# Designing a minibinder against a Pseudomonas HEAT repeat protein

The target was a HEAT repeat domain-containing protein from the Pseudomonas aeruginosa group.

Target sequence: MRSVEKLTQYEPTPDVLSSVRSALSDTDELVRLVSAEALGDWKDLSSESLLDNLLKDPDWLVRGEAAISLEKIGSQKNNRNY

Starting binder: SEDEELLRNQKPLAQIMRRVRDYSEDFDGTPLGDKAAKDFAKIKRLGDKAKTAKAAAKVLAKAQEILAKLEKEVKKAEDEANQ

The predicted pose of the binder on its target:
Amino acid sequence: MRSVEKLTQYEPTPDVLSSVRSALSDTDELVRLVSAEALGDWKDLSSESLLDNLLKDPDWLVRGEAAISLEKIGSQKNNRNY
Amino acid sequence: SEDEELLRNQKPLAQIMRRVRDYSEDFDGTPLGDKAAKDFAKIKRLGDKAKTAKAAAKVLAKAQEILAKLEKEVKKAEDEANQ
């Protein structure tokens, strides 16, 4: 039993996830920023490599958020049963 | 490496930026919300200029100071609302 999972954690739809993952490449750094935030908050494991690439983003705030979001995803991986 | 040290300072900066943005949204349409939005823009500009880990550490210290002042204003506003 995974006692740390919360009752009301809602996952976005596959179409939403696909769109937000694509937004990580937007020309606007604020779009990249909020997309990275969302994927980290959702703990989207599939985004790990994309977020890792953002650690080299030209915008410092995007780099910082990518690091935060990767940490959130890593926390989820640590809590998973195999 | 210098890139790793730079990111080490930029991660907590991003955490501050998220909190400041949240305050600007929470108090949208008020002078406090306007102040928070200006604080966000100020820290962003300072970070844009900080090209070394040492410069980023100075921006982090300034951002912590700005956040502390903003949070005092938020506390004051909350206390007045509870009178």
């Amino acid at each position: 039993m995974r006692s740390v999972e919360k009752l009301t954690q809602y996952e976005p739809t596959p179409d939403v996830l696909s769109s937000v993952r694509s937004a990580l490449s937007d020309t606007d750094e604020l779009v990249r920023l909020v997309s990275a935030e969302a994927l980290g908050d959702w703990k989207d494991l599939s985004s790990e490599s994309l977020l890792d690439n953002l650690l080299k983003d030209p915008d410092w705030l995007v780099r910082g958020e990518a690091a935060i979001s990767l940490e959130k995803i890593g926390s989820q991986k640590n809590n998973r049963n195999y | 490496s210098e890139d790793e040290e730079l990111l080490r300072n930029q991660k907590p900066l991003a955490q501050i930026m998220r909190r400041v943005r949240d305050y600007s949204e929470d108090f949208d349409g008020t002078p406090l919300g306007d102040k928070a939005a200006k604080d966000f823009a100020k820290i962003k500009r300072l970070g844009d200029k900080a090209k070394t880990a040492k410069a980023a550490a100075k921006v982090l210290a300034k951002a912590q100071e700005i956040l502390a002042k903003l949070e005092k204003e938020v506390k004051k506003a909350e206390d007045e609302a509870n009178q």

All structures and outcomes here are computed predictions, and none has been checked by experiment.

## The two binder helices around target Trp60 and Leu61

Round 1 combined Gln10Asn, Ala14Ser, Lys44Arg and Asp48Asn in the binder, and predicted affinity fell sharply below that of the parent, the best design to date. Gln10, on helix 1, had lain against target Trp60 and hydrogen-bonded to Arg63, whereas the shorter Asn10 bonded to Glu65. Position 14 moved from target Gly64 to Leu33, and position 44, on helix 2, traded its salt bridge with target Asp59 for one with Glu29. The whole binder had shifted, and these new contacts apparently did not repay those lost.

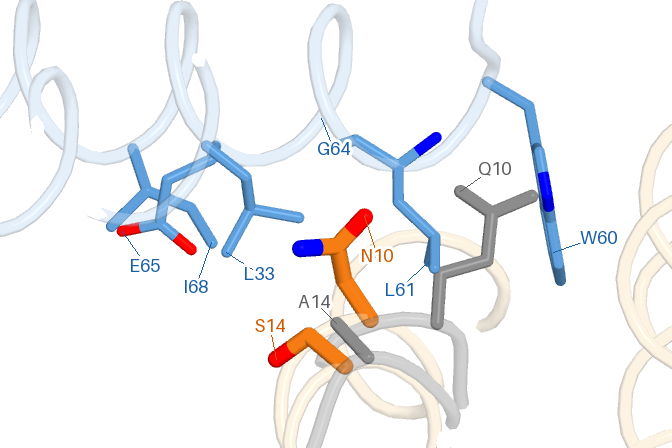
Gln10Asn and Ala14Ser near target Leu33, Trp60, Gly64 and Glu65, with the old binder laid onto the new pose, old side chains gray, new ones orange and target residues blue. The close-ups each come from a single predicted structure, whose polar contacts are dashed; some don't hold up in repeat predictions, and the text doesn't count them.

Round 2 tried Gln10Met, Ala14Gly, Gln15Trp and Arg21Phe, all on helix 1, and gave a far poorer predicted binder. It could not be placed reliably, so only the old contacts offered clues. Met10 could not replace the hydrogen bond to target Arg63, nor Phe21 the salt bridge to Glu37. Glycine also tends to weaken a helix, and Trp15 added bulk where glutamine had met target Ile68.

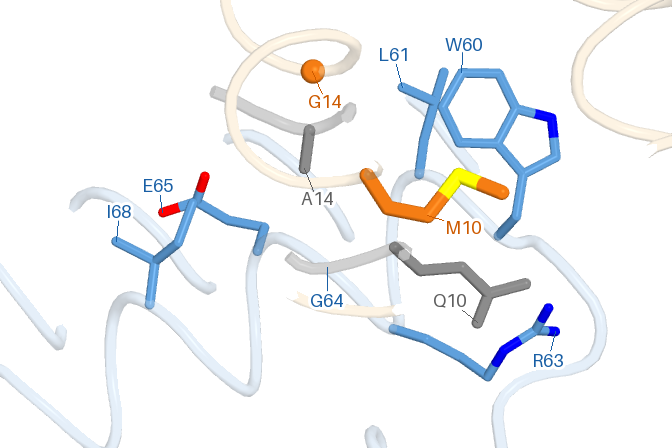
Gln10Met and Ala14Gly with target Trp60, Arg63 and Gly64.

In round 3, Ala14Phe, Gln15Arg, Lys44Leu and Asp48His produced a large predicted loss, again without a dependable binding position. Binder Ala14 had sat directly against target Gly64, where a phenyl ring would probably hold the helices apart. Leu44 also gave up the charge that had paired with target Asp59, though no mutation could be blamed individually.

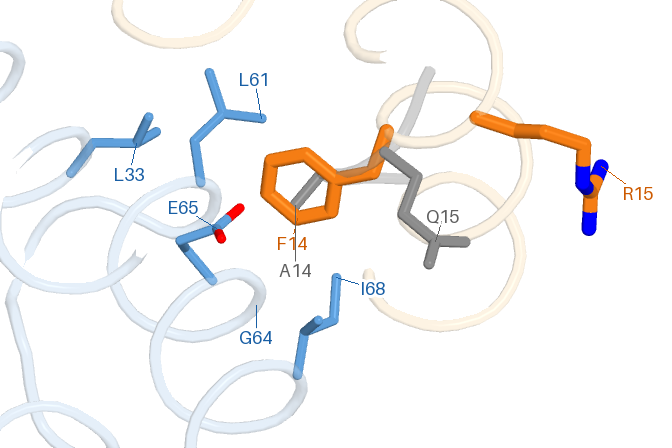
Ala14Phe and Gln15Arg with target Leu61, Gly64 and Ile68.

Round 4 made the single mutation Phe40Trp, and predicted affinity increased. On helix 2, the phenylalanine had only grazed target Leu61, while the tryptophan settled against both Leu30 and Leu61. The larger ring presumably covered hydrophobic surface that the smaller one could not reach. Binder Leu7 also picked up a contact with target Tyr82, and this design became the parent.

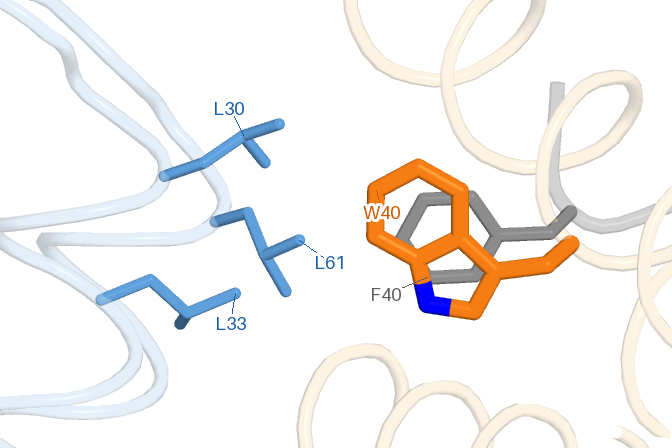
Phe40Trp with target Leu30, Leu33 and Leu61.

## Helix 1 along target Arg63, Ile68 and Glu71

Round 5 introduced Leu7Met, Lys11Asn, Met17Ile and Ile43Val, and scored far below the parent. No trustworthy complex emerged. Binder Lys11 had been doing several jobs, lying across target Ala67, Ile68 and Tyr82, pairing with Glu71 and hydrogen-bonding to the Tyr82 backbone. Asparagine lacks both the reach and the charge for that, although the altered hydrophobic residues, notably Met17 against target Trp60 and Leu61, may also have mattered.

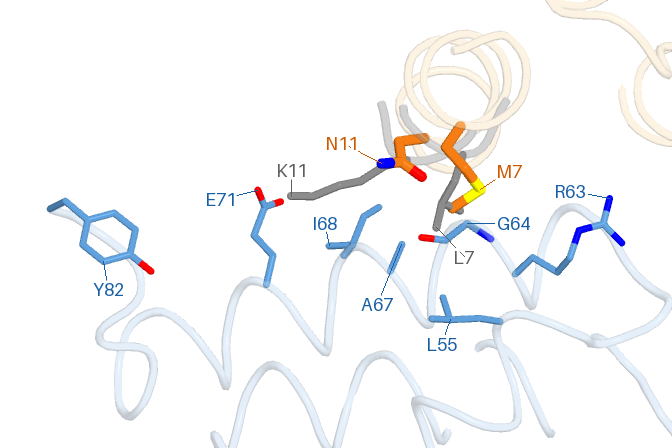
Lys11Asn and Leu7Met with target Arg63, Ala67, Ile68, Glu71 and Tyr82.

With Leu6Gln, Leu7Tyr, Lys11Arg and Gly47Leu, round 6 was predicted to bind much more weakly, and its placement was uncertain. Arg11 kept the positive charge, but Tyr7 brought a rigid ring to where leucine had fitted among target Arg63, Ala67 and Tyr82. Binder Gly47 had skimmed target Trp60, so leucine there may have crowded the indole.

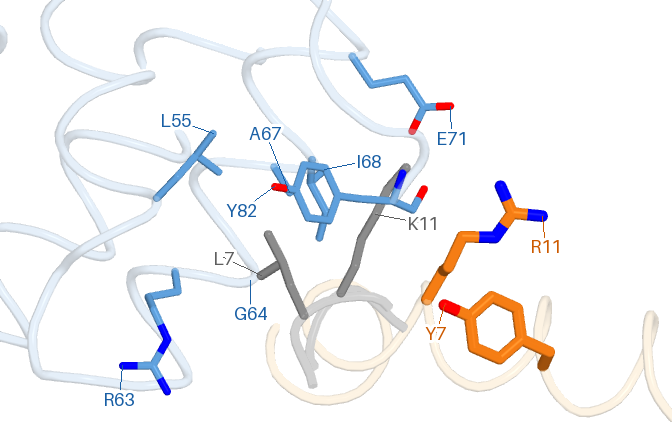
Leu7Tyr and Lys11Arg, with the variant laid onto the parent's pose, near target Arg63, Ala67, Glu71 and Tyr82.

Round 7 brought together Leu6Ala, Lys11Ser, Gln15Arg and Lys44Arg, for another large predicted loss. Ser11 made only glancing contacts, and Arg15 took over the salt bridge to target Glu71. Arg44 paired with target Glu29 and Asp59 but left Trp60. Meanwhile binder Leu7 came away from target Arg63 and Tyr82, and Gln10 lost its hydrogen bond. Added salt bridges seemed a poor exchange for close packing.

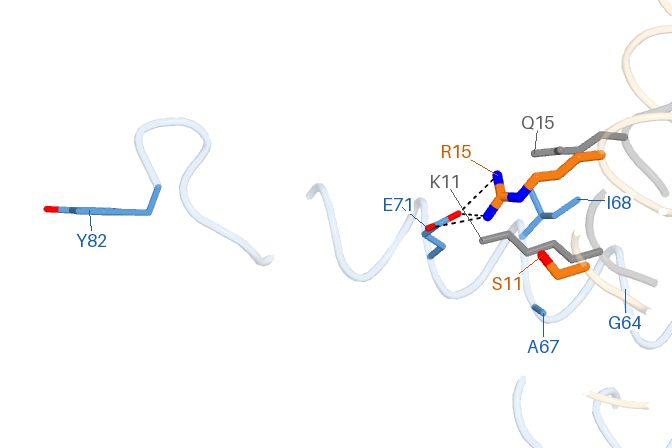
Lys11Ser and Gln15Arg with target Ala67, Ile68, Glu71 and Tyr82.

## The rim near target Glu37, Arg63 and Asp59

Round 8 tested Arg21Tyr alone, and predicted affinity dropped steeply. The arginine, further along helix 1, had formed a salt bridge with target Glu37. Tyrosine merely brushed target Met1, and a new contact from binder Glu25 to that methionine did not compensate. This pointed to a need for positive charge opposite Glu37.

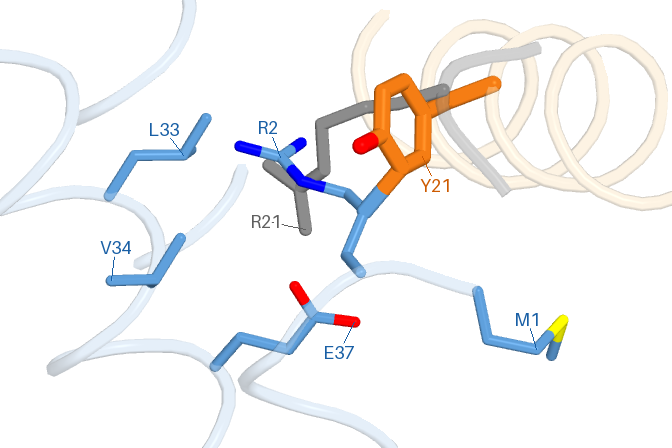
Arg21Tyr with target Met1, Leu33 and Glu37.

Leu6Lys, in round 9, made a much poorer predicted binder. Leu6 had only just reached target Arg63, and the lysine found no lasting partner. Neighbouring Leu7 also lost its contact with Arg63. Leu6 may have helped to seat this end of helix 1, and a positive charge near the arginine could have made matters worse.

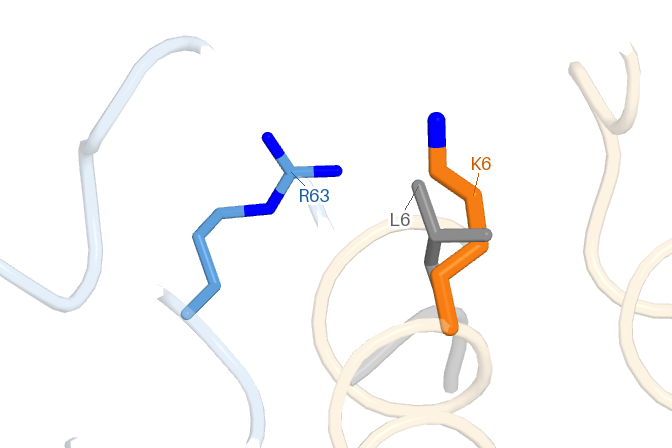
Leu6Lys with target Arg63.

Round 10 changed Asp48 on helix 2 to the neutral amide, Asp48Asn, and predicted affinity decreased. The mutation kept the hydrogen bond to target Trp60 and removed a negative charge close to Asp59. That looked favourable on paper, and the contacts did not explain the loss.

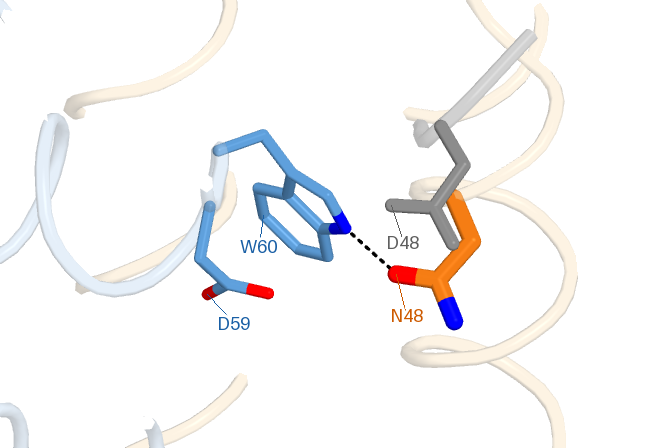
Asp48Asn with target Asp59 and Trp60.

## Helix 1 and its helix 2 neighbours

Round 11 combined Leu7Glu, Lys11Arg, Leu13Met and Lys44Met, and was predicted to bind far more weakly. The complex was too uncertain to interpret. Glutamate might have paired with target Arg63, but it also put charge where leucine had met Ala67 and Tyr82. Met13 altered a contact with target Trp60, and Met44 offered no polar partner to Asp59.

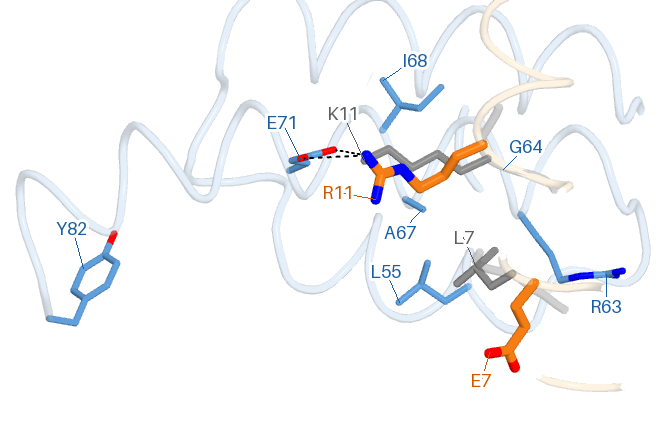
Lys11Arg and Leu7Glu with target Arg63, Ala67, Glu71 and Tyr82.

In round 12, Leu7Ala, Arg8Tyr, Arg18Lys and Lys44Pro scored far below the parent, with no convincing docking arrangement. Binder Arg18 had bridged target Glu37 and Asp41, which is easier for a guanidinium group than for lysine's single amine. Ala7 also removed hydrophobic bulk, and Pro44 was liable to distort helix 2, so the loss could not be pinned on position 18.

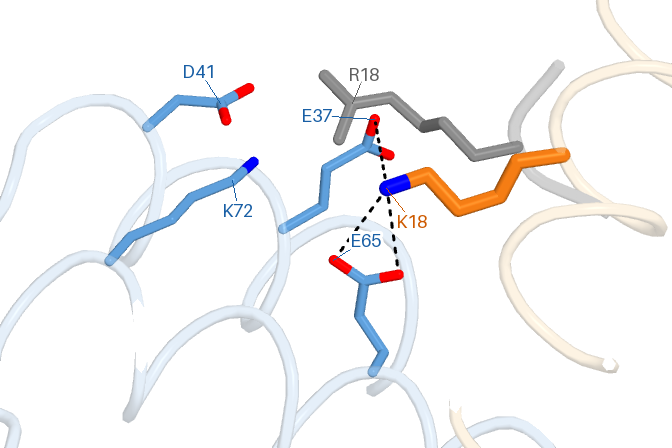
Arg18Lys with target Glu37, Asp41, Glu65 and Lys72.

Asn9His, in round 13, left predicted affinity essentially unchanged. Neither side chain made a persistent contact with the target, consistent with a helix 1 position outside the interface. Binder Lys44 gained a backbone hydrogen bond to target Trp60 without evident benefit, and the mutation was not kept.

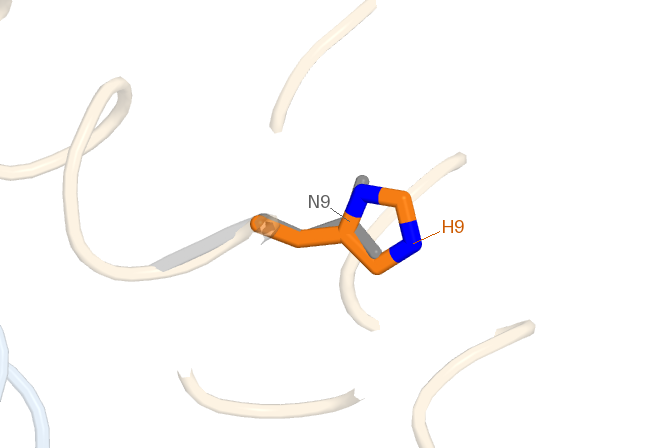
Asn9His, with no target residue near enough to be drawn.

Round 14 tried Leu7Arg, Leu13Phe, Arg21Met and Asp48His, and brought a large predicted loss. The binder again had no well-defined position. Arg7 would have faced the like charge of target Arg63, and Phe13 enlarged a side chain already touching Trp60. Met21 removed the salt bridge to target Glu37, as tyrosine had in round 8.

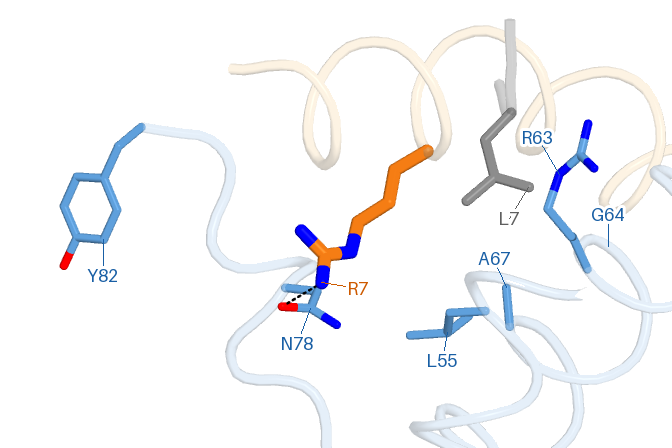
Leu7Arg with target Leu55, Arg63, Ala67 and Tyr82.

Round 15 combined Gln10Glu, Leu13Ile, Asp39Leu and Lys44Tyr, and was predicted to bind more tightly. Glu10 stayed against target Trp60 and turned the hydrogen bond with Arg63 into a salt bridge. Ile13 preserved its Trp60 contact, while position 39 remained clear of the target.

Tyr44 replaced the salt bridge to target Asp59 with a hydrogen bond, lay against Asp59, Trp60 and Leu61, and made a backbone hydrogen bond to Trp60. Elsewhere, binder Trp40 reached target Met1, and Asp48 lost both its bond to Trp60 and its proximity to Asp59. Glu10 and Tyr44 were plausible sources of the gain, but neither was tested alone. All four mutations passed into the new parent.

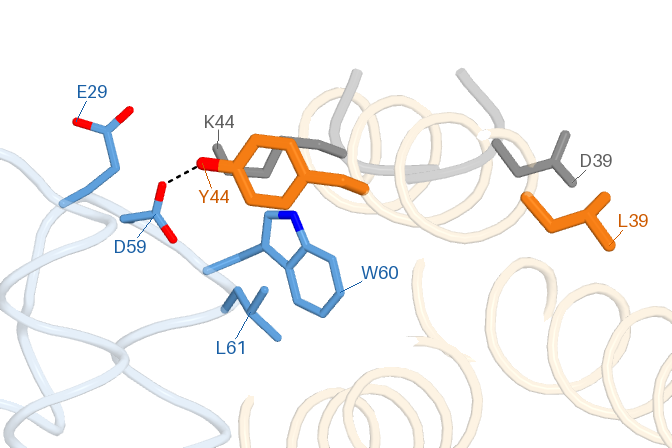
Lys44Tyr and Asp39Leu with target Glu29, Asp59, Trp60 and Leu61.

## The start of helix 1 beside target Arg63

Round 16 tested Leu6Ala on its own, and predicted affinity decreased. The light contact with target Arg63 disappeared, binder Leu7 lost Ala67, and Tyr44 lost its backbone bond to Trp60. Binder Asp48 also returned to the vicinity of target Asp59. As with lysine, replacing Leu6 disturbed Leu7, suggesting a supporting role beyond its own slight contact.

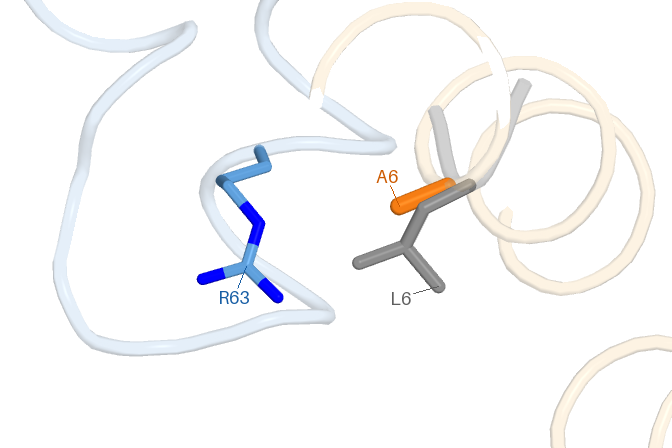
Leu6Ala with target Arg63.

Round 17 introduced Leu7Phe, Arg8Glu, Ala41Lys and Ile43Leu, and scored below the parent. Leu7 had nestled among target Leu55, Arg63, Ala67 and Tyr82, but phenylalanine retained only Arg63. Positions 8 and 41 stayed off the target, and position 43 still just skimmed Trp60. A poorly fitting ring at position 7 was the likeliest explanation, though it was not isolated.

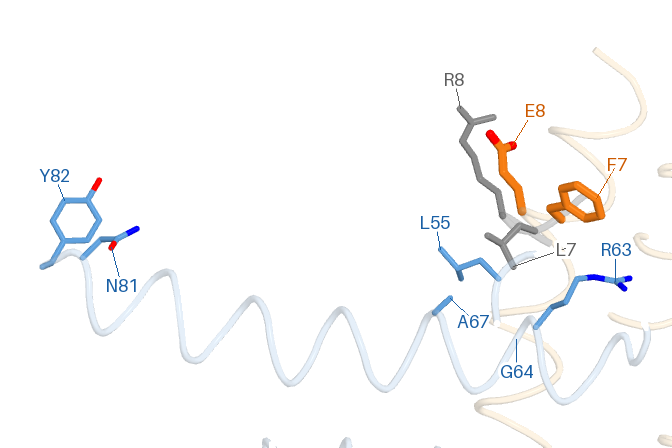
Leu7Phe and Arg8Glu with target Leu55, Arg63, Ala67 and Tyr82.

## What this target wants from a binder

The best design was that of round 15, a far better predicted binder than the start, with a confidently modelled interface. It carried Gln10Glu, Leu13Ile, Asp39Leu, Phe40Trp and Lys44Tyr.

Final binder: SEDEELLRNEKPIAQIMRRVRDYSEDFDGTPLGDKAAKLWAKIYRLGDKAKTAKAAAKVLAKAQEILAKLEKEVKKAEDEANQ

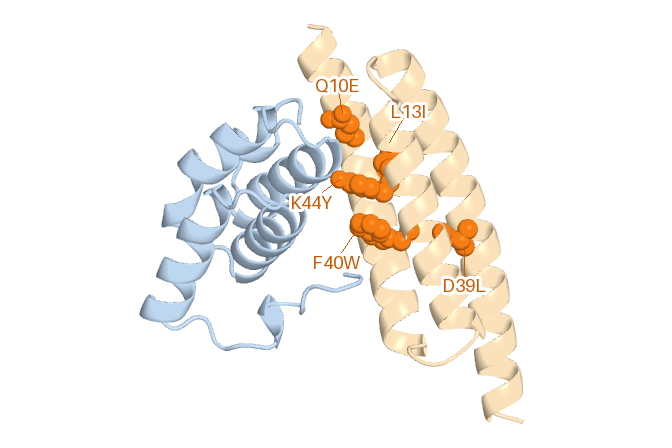
The whole final complex, with the target pale blue, the binder pale orange and side chains that differ from the start as orange spheres.

The predictions favored a hydrophobic centre around target Trp60 and Leu61, covered by binder Ile13, Met17, Trp40 and Tyr44. The large ring at position 40 was the only gain traced to one mutation. Tyr44 offered both a ring and a polar partner for target Asp59. Along helix 1, the preferred design kept leucine at positions 6 and 7, a small alanine at 14 against target Gly64, and Gln15 against Ile68.

Around that centre, the predictions favored complementary charges: binder Glu10 with target Arg63, Lys11 with Glu71, Arg18 with Glu37 and Asp41, Arg21 with Glu37, and Asp22 and Glu25 with target Lys6.

Single mutations argued against replacing binder Leu6 with lysine or alanine, Arg21 with tyrosine or, while Lys44 was present, Asp48 with asparagine. Changes to Leu7, Lys11 and Ala14 always came with predicted losses, but only in combinations, so the case for leaving them alone was less direct.